Antibody Fv designs against MHC class I heavy chain from Roseobacteraceae

Target sequence, which may cover a single domain: MSAEWINIQIMECEDVVGRAVTVFRQSDGTHQRYVLGNGRKVEANADGTFVIPESATELRVMGI

Starting antibody, numbered sequentially along each chain: VH: EVQLLESGGGLVQPGGSLRLSCAASGFTFSKSGMSWVRQAPGKGLELVSDIRIELLDYATYYSDSVKDRFTISRDDSKNTLYLQMNSLRAEDTAVYYCTVIKGWYFLYWGQGTLVTVSS VL: DIQLTQSPSSLSASVGDRVTITCRASQSGSGSRRYVVHWYQQKPGKAPKLLIYRTSTLQSGVPSRFSGSGSGTDFTLTISSLQPEDFATYYCQHYRGNKATFGGGTKVEIK

Structure prediction before any mutation:
């Protein structure tokens, strides 16, 4: 049986050049993970920033 | 109109402590990442610390020069950013600016508060 | 391990001159791709003010005589016709990972 992942948070992020990237925080009831809309992995850093490890793309939540 | 008003600077002896405050208005404080950036007299700019928003569990960052001595915090109900500075050293002497981070750059800056660490 | 080197460290210029300031990012570790820089103006006794972000985008309210360009590791700030209010120190800045790095500054003085 595969784990059922549900979105618990949707974050609008941007890369260093300002390109918009949506990051989904998901839970299976016990664990949490971050993914792109296509399911590619996103890693969260301890300082609240993100990276797409496959491309080394740095992401941050869009702030005002 | 965005305003950031720092306070709490002053003269302190090495090993002493100070607490800086930054009163914010004119923007949604609780949705903005915040930073302290400092400038030693006649020198350039140095990031001291960041704090993120509740969405990001208030995650923090500290530069190596201040890690374990300084603590950044925020009170979203009072629109106020804080910096607790302990074990102060002469090299901490600087003007401390409260800033708003937008993505990868520092969008709004206060006028700063001077901290002087001297015997 | 990213360092930003600004040149020149200072310059003297007259009102109306074209001024160019450079910022070079070091190539430490995994290389120099995807650098962007942000530019700040600081007048004596005042806080820094954002001028240009993401290399070439003017912040709201910044006069069009300011422009930014560059790619890779080399970036420039240009003032096309220097005005009396432009005499200040200019800083470039980059973020990589969790570290913000500022250049050492370029002081623009009246001749």
């Amino acid at each position: 049986m595969s784990a059922e992942w549900i979105n618990i948070q949707i974050m609008e992020c941007e890369d260093v050049v300002g390109r918009a990237v949506t990051v989904f925080r998901q839970s299976d009831g016990t664990h949490q993970r971050y993914v792109l809309g296509n399911g590619r992995k996103v890693e969260a850093n301890a300082d609240g920033t993100f990276v797409i490890p496959e491309s080394a793309t740095e992401l941050r939540v869009m702030g005002i | 109109e965005v305003q950031l008003l720092e306070s709490g600077g002053g003269l302190v002896q090495p090993g002493g402590s100070l607490r800086l405050s930054c009163a914010a208005s004119g923007f949604t404080f609780s949705k903005s990442g915040m930073s302290w950036v400092r400038q030693a007299p006649g020198k350039g700019l140095e990031l001291v610390s960041d704090i993120r928003i509740e969405l990001l569990d208030y995650a923090t960052y500290y530069s190596d020069s201040v890690k374990d001595r300084f603590t950044i915090s925020r009170d979203d109900s009072k629109n106020t950013l804080y910096l607790q500075m302990n074990s102060l050293r002469a090299e901490d002497t600087a003007v401390y600016y409260c800033t708003v981070i937008k993505g990868w750059y520092f969008l709004y800056w206060g006028q700063g508060t001077l901290v002087t660490v001297s015997s | 391990d990213i360092q930003l080197t600004q040149s020149p460290s200072s310059l003297s210029a007259s009102v109306g001159d074209r001024v160019t300031i450079t910022c070079r990012a070091s190539q430490s570790g995994s290389g120099s791709r995807r650098y962007v820089v942000h530019w700040y103006q600081q007048k004596p006794g005042k806080a820094p003010k954002l001028l240009i972000y993401r290399t070439s985008t003017l912040q709201s309210g910044v006069p069009s005589r300011f422009s930014g360009s560059g790619s890779g590791t080399d970036f420039t700030l240009t003032i096309s016709s220097l005005q009396p209010e432009d005499f200040a120190t200019y800083y470039c800045q980059h973020y990589r990972g969790n570290k913000a790095t500022f250049g050492g500054g370029t002081k623009v003085e009246i001749k």

All structures, and every gain, loss or tie described here, are estimates from computation rather than measurements.

The first design swaps heavy-chain serine 32 to threonine in CDR-H1, where the serine only grazes target Ile64. Predicted binding is essentially unchanged. Threonine, with its extra methyl group, rests against Ile64, but heavy-chain Leu55 loses touch with target Met11. The starting antibody remains the working design.

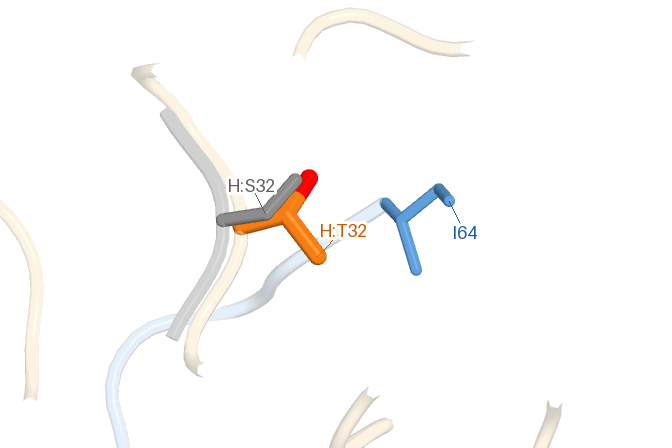
Heavy-chain serine 32 to threonine beside target Ile64, with the old side chain gray, the new one orange and the target blue. Only one of the repeated predictions is pictured each time, with dashes for its possible hydrogen bonds; a bond that most other predictions lack is treated as absent in the text.

In CDR-H3, heavy-chain lysine 102 to glutamate replaces a residue that brushes target Ile64. This design comes out far behind in the prediction. The glutamate lies against target Gly63, which does little to explain the loss. Reversing the charge may be costly against a target rich in acidic residues.

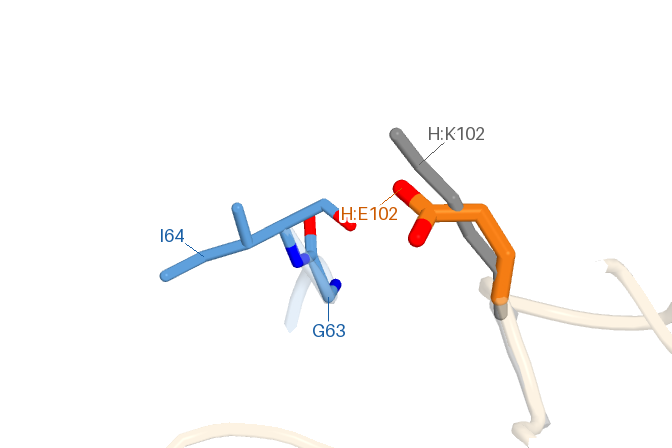
Heavy-chain lysine 102 to glutamate, with target Gly63 and Ile64.

Heavy-chain leucine 55 to valine shortens a CDR-H2 side chain that rests on target Gln9 and Met11. The score is about level, and leucine stays. Valine keeps Gln9 but no longer reaches Met11, suggesting that the Met11 contact contributes little.

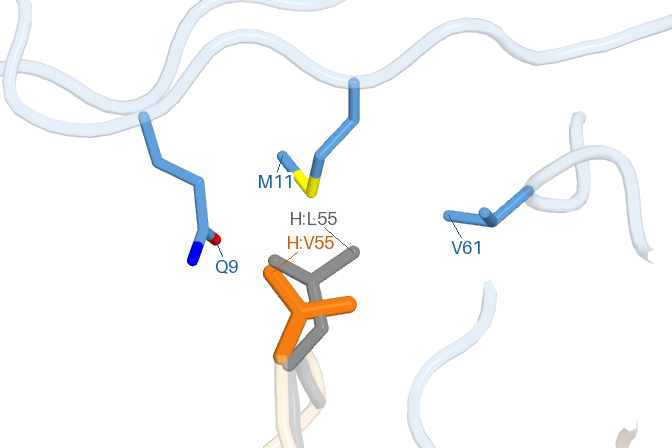
Heavy-chain leucine 55 to valine, with target Gln9, Met11 and Val61.

Light-chain tyrosine 95 to aspartate changes a CDR-L3 residue that leans against target Arg60. The swap is predicted to boost binding, and this becomes the working design. Aspartate forms a salt bridge with Arg60, and nearby light-chain Asn98 gains a hydrogen bond to target Asp47 and contact with Thr49. Pairing the arginine's charge probably outweighs the hydrogen bonds lost from heavy-chain Arg52 to target Asp47 and from light-chain Gly97 to Arg60.

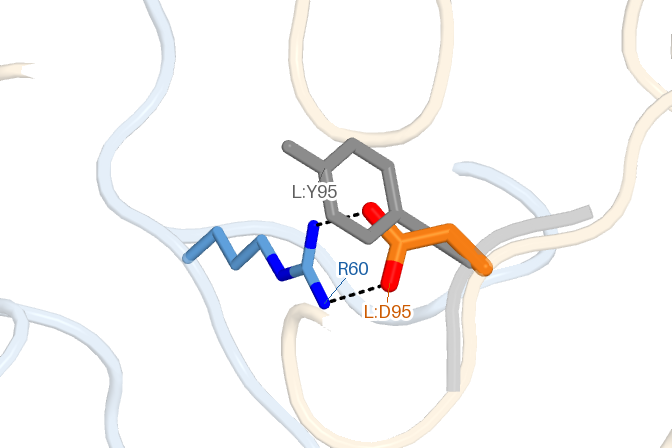
Light-chain tyrosine 95 to aspartate, with target Arg60.

Next comes light-chain arginine 33 to isoleucine in CDR-L1, where the arginine touches target Ala56. The prediction hardly moves, and the swap is not kept. Isoleucine makes no consistent contact with the target, so the arginine's contact appears dispensable.

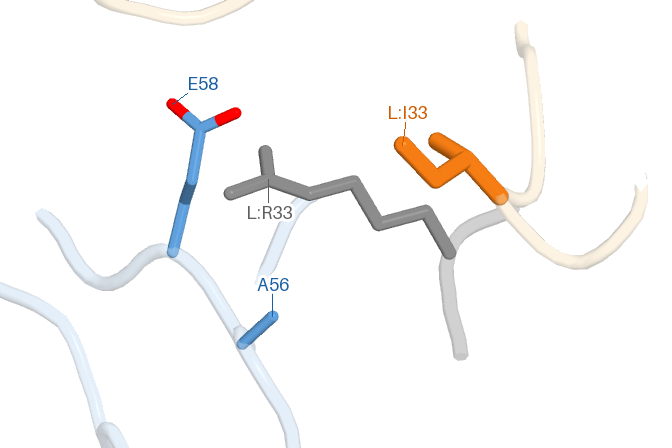
Light-chain arginine 33 to isoleucine, with target Ala56 and Glu58.

Another design pairs light-chain serine 32 to tyrosine with light-chain arginine 54 to valine. The serine skims target Ser55, while the arginine, in CDR-L2, forms a salt bridge with target Glu14 and lies against Val17 and Gly18. Together the swaps are predicted to destabilize the complex severely. No reliable binding arrangement emerges. Valine cannot supply the salt bridge, but the bulky tyrosine could also be responsible.

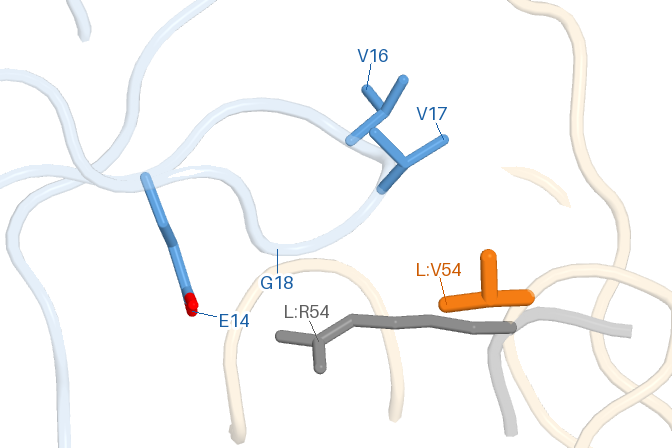
Light-chain arginine 54 to valine, with target Glu14, Val16, Val17 and Gly18.

Light-chain valine 36 to phenylalanine is combined with light-chain arginine 96 to proline. The valine sits against target Val16, and the arginine has only marginal contact with target Glu58. By the score, the pair is greatly inferior. The antibody cannot be placed with confidence. The ring may crowd the interface, or proline may distort CDR-L3 next to Asp95, and the two possibilities are not separated.

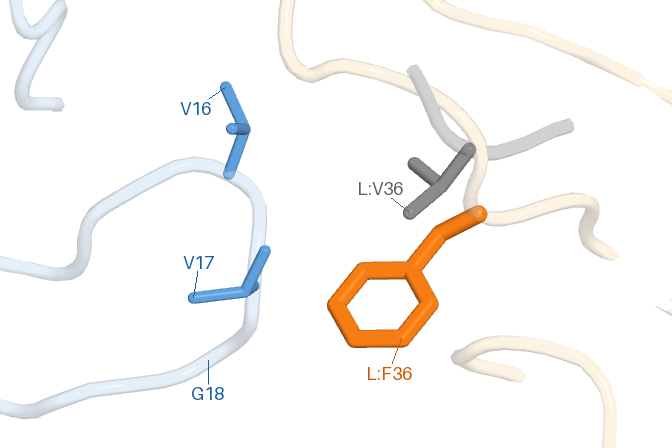
Light-chain valine 36 to phenylalanine, with target Val16, Val17 and Gly18.

Within CDR-L3, light-chain aspartate 95 to glutamate accompanies light-chain glycine 97 to aspartate. Asp95 holds the salt bridge to target Arg60, and the Gly97 backbone hydrogen-bonds to target Glu58. Predicted binding is sharply diminished. Both interactions survive, but the new Asp97 puts a negative charge close to Glu58. Repulsion is a plausible cause, although the loss of glycine's flexibility or the longer side chain at 95 may contribute.

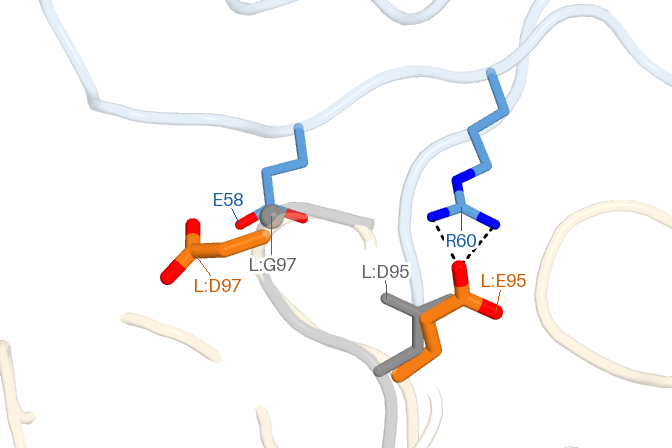
Light-chain glycine 97 to aspartate and aspartate 95 to glutamate, with target Glu58 and Arg60.

Light-chain asparagine 98 to isoleucine replaces a residue that hydrogen-bonds to target Asp47 and also touches Thr49. The design falls behind in the prediction. Isoleucine still meets Asp47 but loses the hydrogen bond and the Thr49 contact. New contacts from heavy-chain Val100 and Tyr108 to target Ile64 do not make up the difference, so a polar partner probably suits Asp47 better.

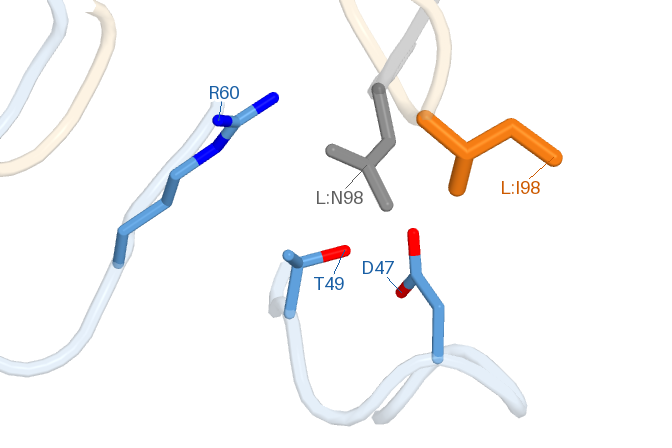
Light-chain asparagine 98 to isoleucine, with target Asp47, Thr49 and Arg60.

Heavy-chain phenylalanine 27 to leucine removes a CDR-H1 ring that rests on target Ile64. The result is a near tie by the score, and phenylalanine is retained. Leucine has no lasting target contact, while light-chain Arg54 gains a hydrogen bond to the backbone of target Val17. The ring's contact seems minor or easily offset.

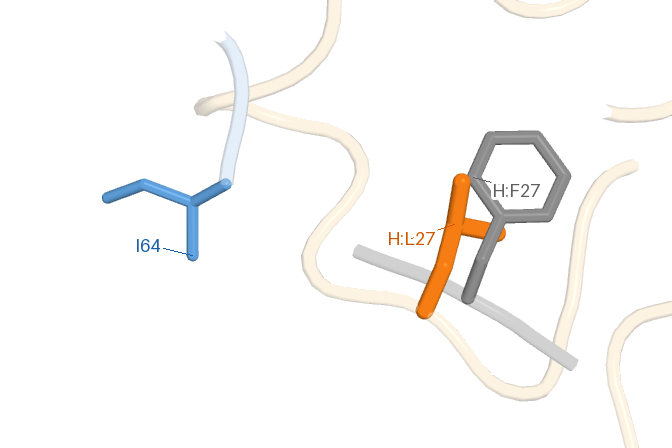
Heavy-chain phenylalanine 27 to leucine, with target Ile64.

In CDR-H2, heavy-chain leucine 56 to valine goes with heavy-chain aspartate 57 to phenylalanine. The leucine touches target Phe50 and Val61. The aspartate, which began in a salt bridge with target Arg25, only grazes it in the working design. The pair is predicted to stabilize the complex, and both swaps join Asp95 in the new working design. Val56 sits against target Gly48 and Phe50, and Phe57 lies against Arg25. Heavy-chain Leu55 gains a backbone hydrogen bond to Arg25 and contact with Val61. An aromatic face suits arginine's flat, charged group, and the loop may seat more closely, but neither swap can be credited alone.

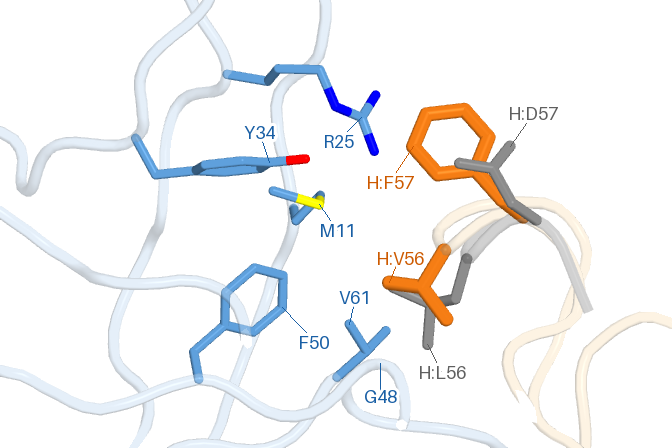
Heavy-chain leucine 56 to valine and aspartate 57 to phenylalanine, with target Met11, Arg25, Tyr34, Gly48, Phe50 and Val61.

The next design combines heavy-chain alanine 59 to tyrosine with heavy-chain tryptophan 104 to valine. The alanine touches target Asp47. The tryptophan, in CDR-H3, hydrogen-bonds to the backbone of target Asp15 and spreads across Asp15, Val16, Glu58 and Arg60. The prediction puts this design far behind. Its position on the target is left uncertain. Valine offers neither the indole's broad surface nor its hydrogen-bond donor, though crowding by Tyr59 could matter too.

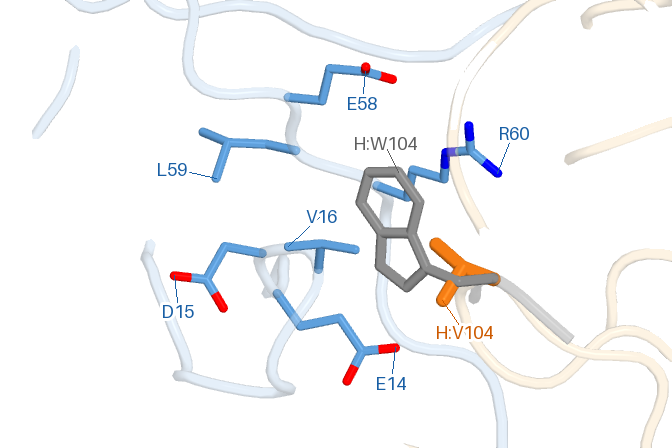
Heavy-chain tryptophan 104 to valine, overlaid on the earlier design's pose, with target Glu14, Asp15, Val16, Glu58, Leu59 and Arg60.

Light-chain aspartate 95 to leucine puts a similarly sized nonpolar residue in place of the salt-bridge partner of target Arg60. The swap is predicted to diminish binding greatly. Leucine touches Arg60 without pairing its charge, and heavy-chain Leu55 loses target Val61. Since tyrosine also trails aspartate here, the negative charge appears to matter more than contact alone.

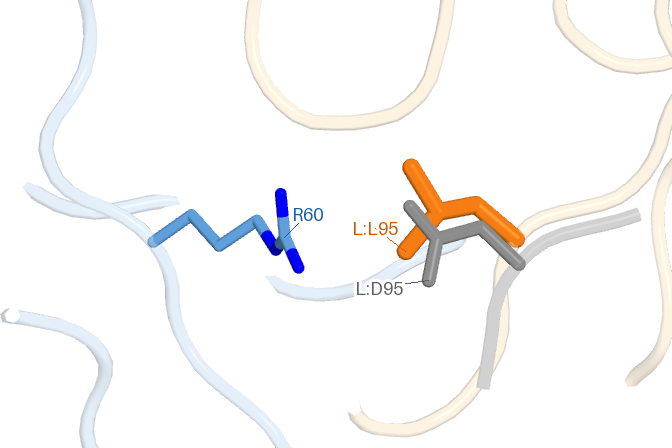
Light-chain aspartate 95 to leucine, with target Arg60.

Light-chain arginine 54 to tyrosine alters the residue that forms a salt bridge with target Glu14 and touches Val17. This design is far inferior by the score. Tyrosine hydrogen-bonds to Glu14 and covers Val16, Val17 and Gly18, while heavy-chain Phe27 and Lys102 lose target Ile64 and heavy-chain Lys31 picks it up. A neutral hydrogen bond and broader contact apparently cannot replace the charge pair.

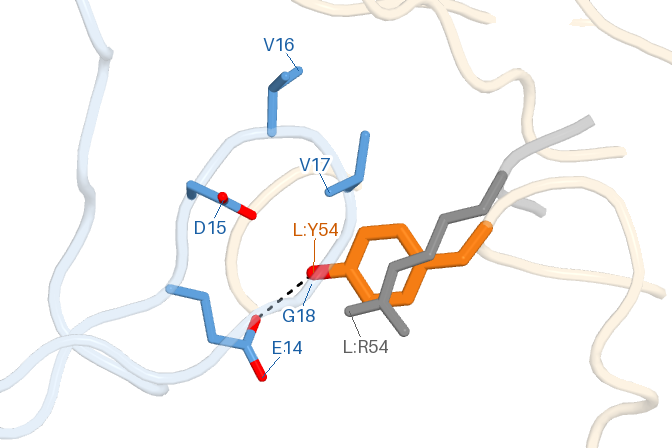
Light-chain arginine 54 to tyrosine, with target Glu14, Asp15, Val16, Val17 and Gly18.

Light-chain arginine 54 to leucine changes the same partner of target Glu14 and Val17. It comes out behind in the prediction, though by less than tyrosine. Leucine keeps Val17 but gives up Glu14. Both results point to a need for positive charge, and tyrosine's greater bulk may account for its larger penalty.

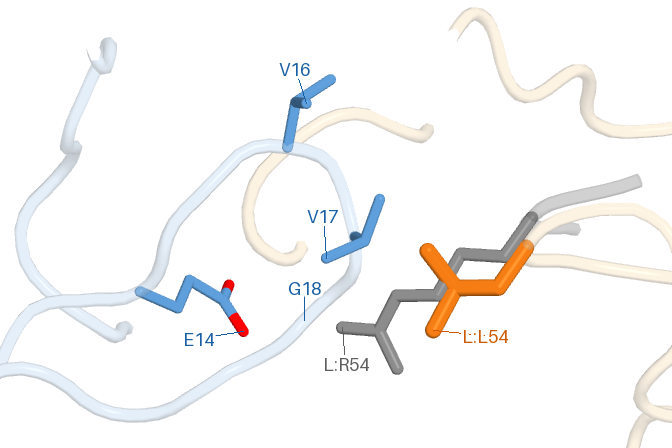
Light-chain arginine 54 to leucine, with target Glu14, Val16, Val17 and Gly18.

Light-chain arginine 33 to leucine replaces a side chain that now hydrogen-bonds to the backbone of target Ser55. Predicted binding stays about the same, and the working design stands. Like isoleucine, leucine finds no steady target contact. Heavy-chain Lys102 also loses its hydrogen bond and contact with target Ile64, so these interactions seem to carry little weight.

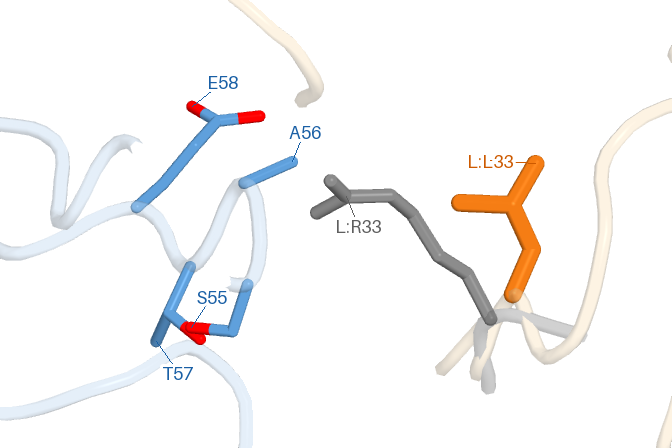
Light-chain arginine 33 to leucine, with target Ser55, Ala56, Thr57 and Glu58.

Heavy-chain arginine 52 to tyrosine is paired with heavy-chain alanine 59 to glutamine. The arginine touches target Thr49 and sits near the like charge of target Arg60, while the alanine meets target Asp47. The combination is predicted to destabilize the complex strongly. There is no dependable pose from which to read a cause. Both designs that enlarge Ala59 fare badly, which hints at limited room, but each carries another swap.

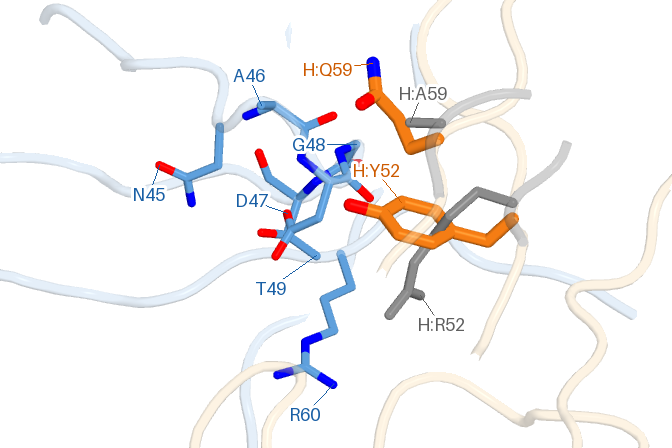
Heavy-chain arginine 52 to tyrosine and alanine 59 to glutamine, overlaid on the earlier design's pose, with target Asn45, Ala46, Asp47, Gly48, Thr49 and Arg60.

The best design overall carries light-chain tyrosine 95 to aspartate, heavy-chain leucine 56 to valine and heavy-chain aspartate 57 to phenylalanine. It comes out far ahead of the starting antibody in the prediction, with a confidently modelled interface.

Its sequence is: VH: EVQLLESGGGLVQPGGSLRLSCAASGFTFSKSGMSWVRQAPGKGLELVSDIRIELVFYATYYSDSVKDRFTISRDDSKNTLYLQMNSLRAEDTAVYYCTVIKGWYFLYWGQGTLVTVSS VL: DIQLTQSPSSLSASVGDRVTITCRASQSGSGSRRYVVHWYQQKPGKAPKLLIYRTSTLQSGVPSRFSGSGSGTDFTLTISSLQPEDFATYYCQHDRGNKATFGGGTKVEIK

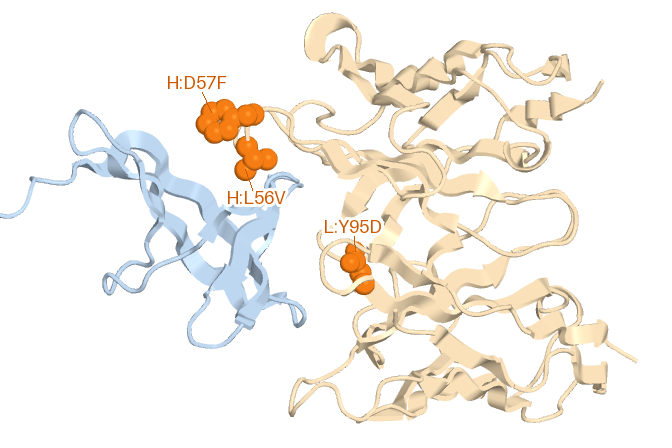
The whole final complex, with the target pale blue, the antibody pale orange and the side chains that differ from the start as orange spheres.

Against this target, the predictions most clearly favor matched charges: aspartate at light-chain 95 for target Arg60, and arginine at light-chain 54 for target Glu14. They also favor a polar hydrogen-bonding residue, asparagine, at light-chain 98 beside target Asp47, and lysine over glutamate at heavy-chain 102. Heavy-chain Val56 and Phe57 are favored as a pair, presenting a compact nonpolar group to target Gly48 and Phe50 and a ring to Arg25. Heavy-chain Trp104 covers the surface from target Asp15 and Val16 to Glu58 and Arg60 and looks worth keeping, although it is never changed alone.

The predictions argue against neutral replacements at light-chain 54 and 95. On weaker evidence from paired swaps, they also discourage an acid at light-chain 97 beside target Glu58, proline at light-chain 96, tyrosine at heavy-chain 52, and added bulk at heavy-chain 59 or light-chain 32 and 36. Heavy-chain 27, 32 and 55 and light-chain 33 tolerate the swaps tried, but offer no predicted gain from them.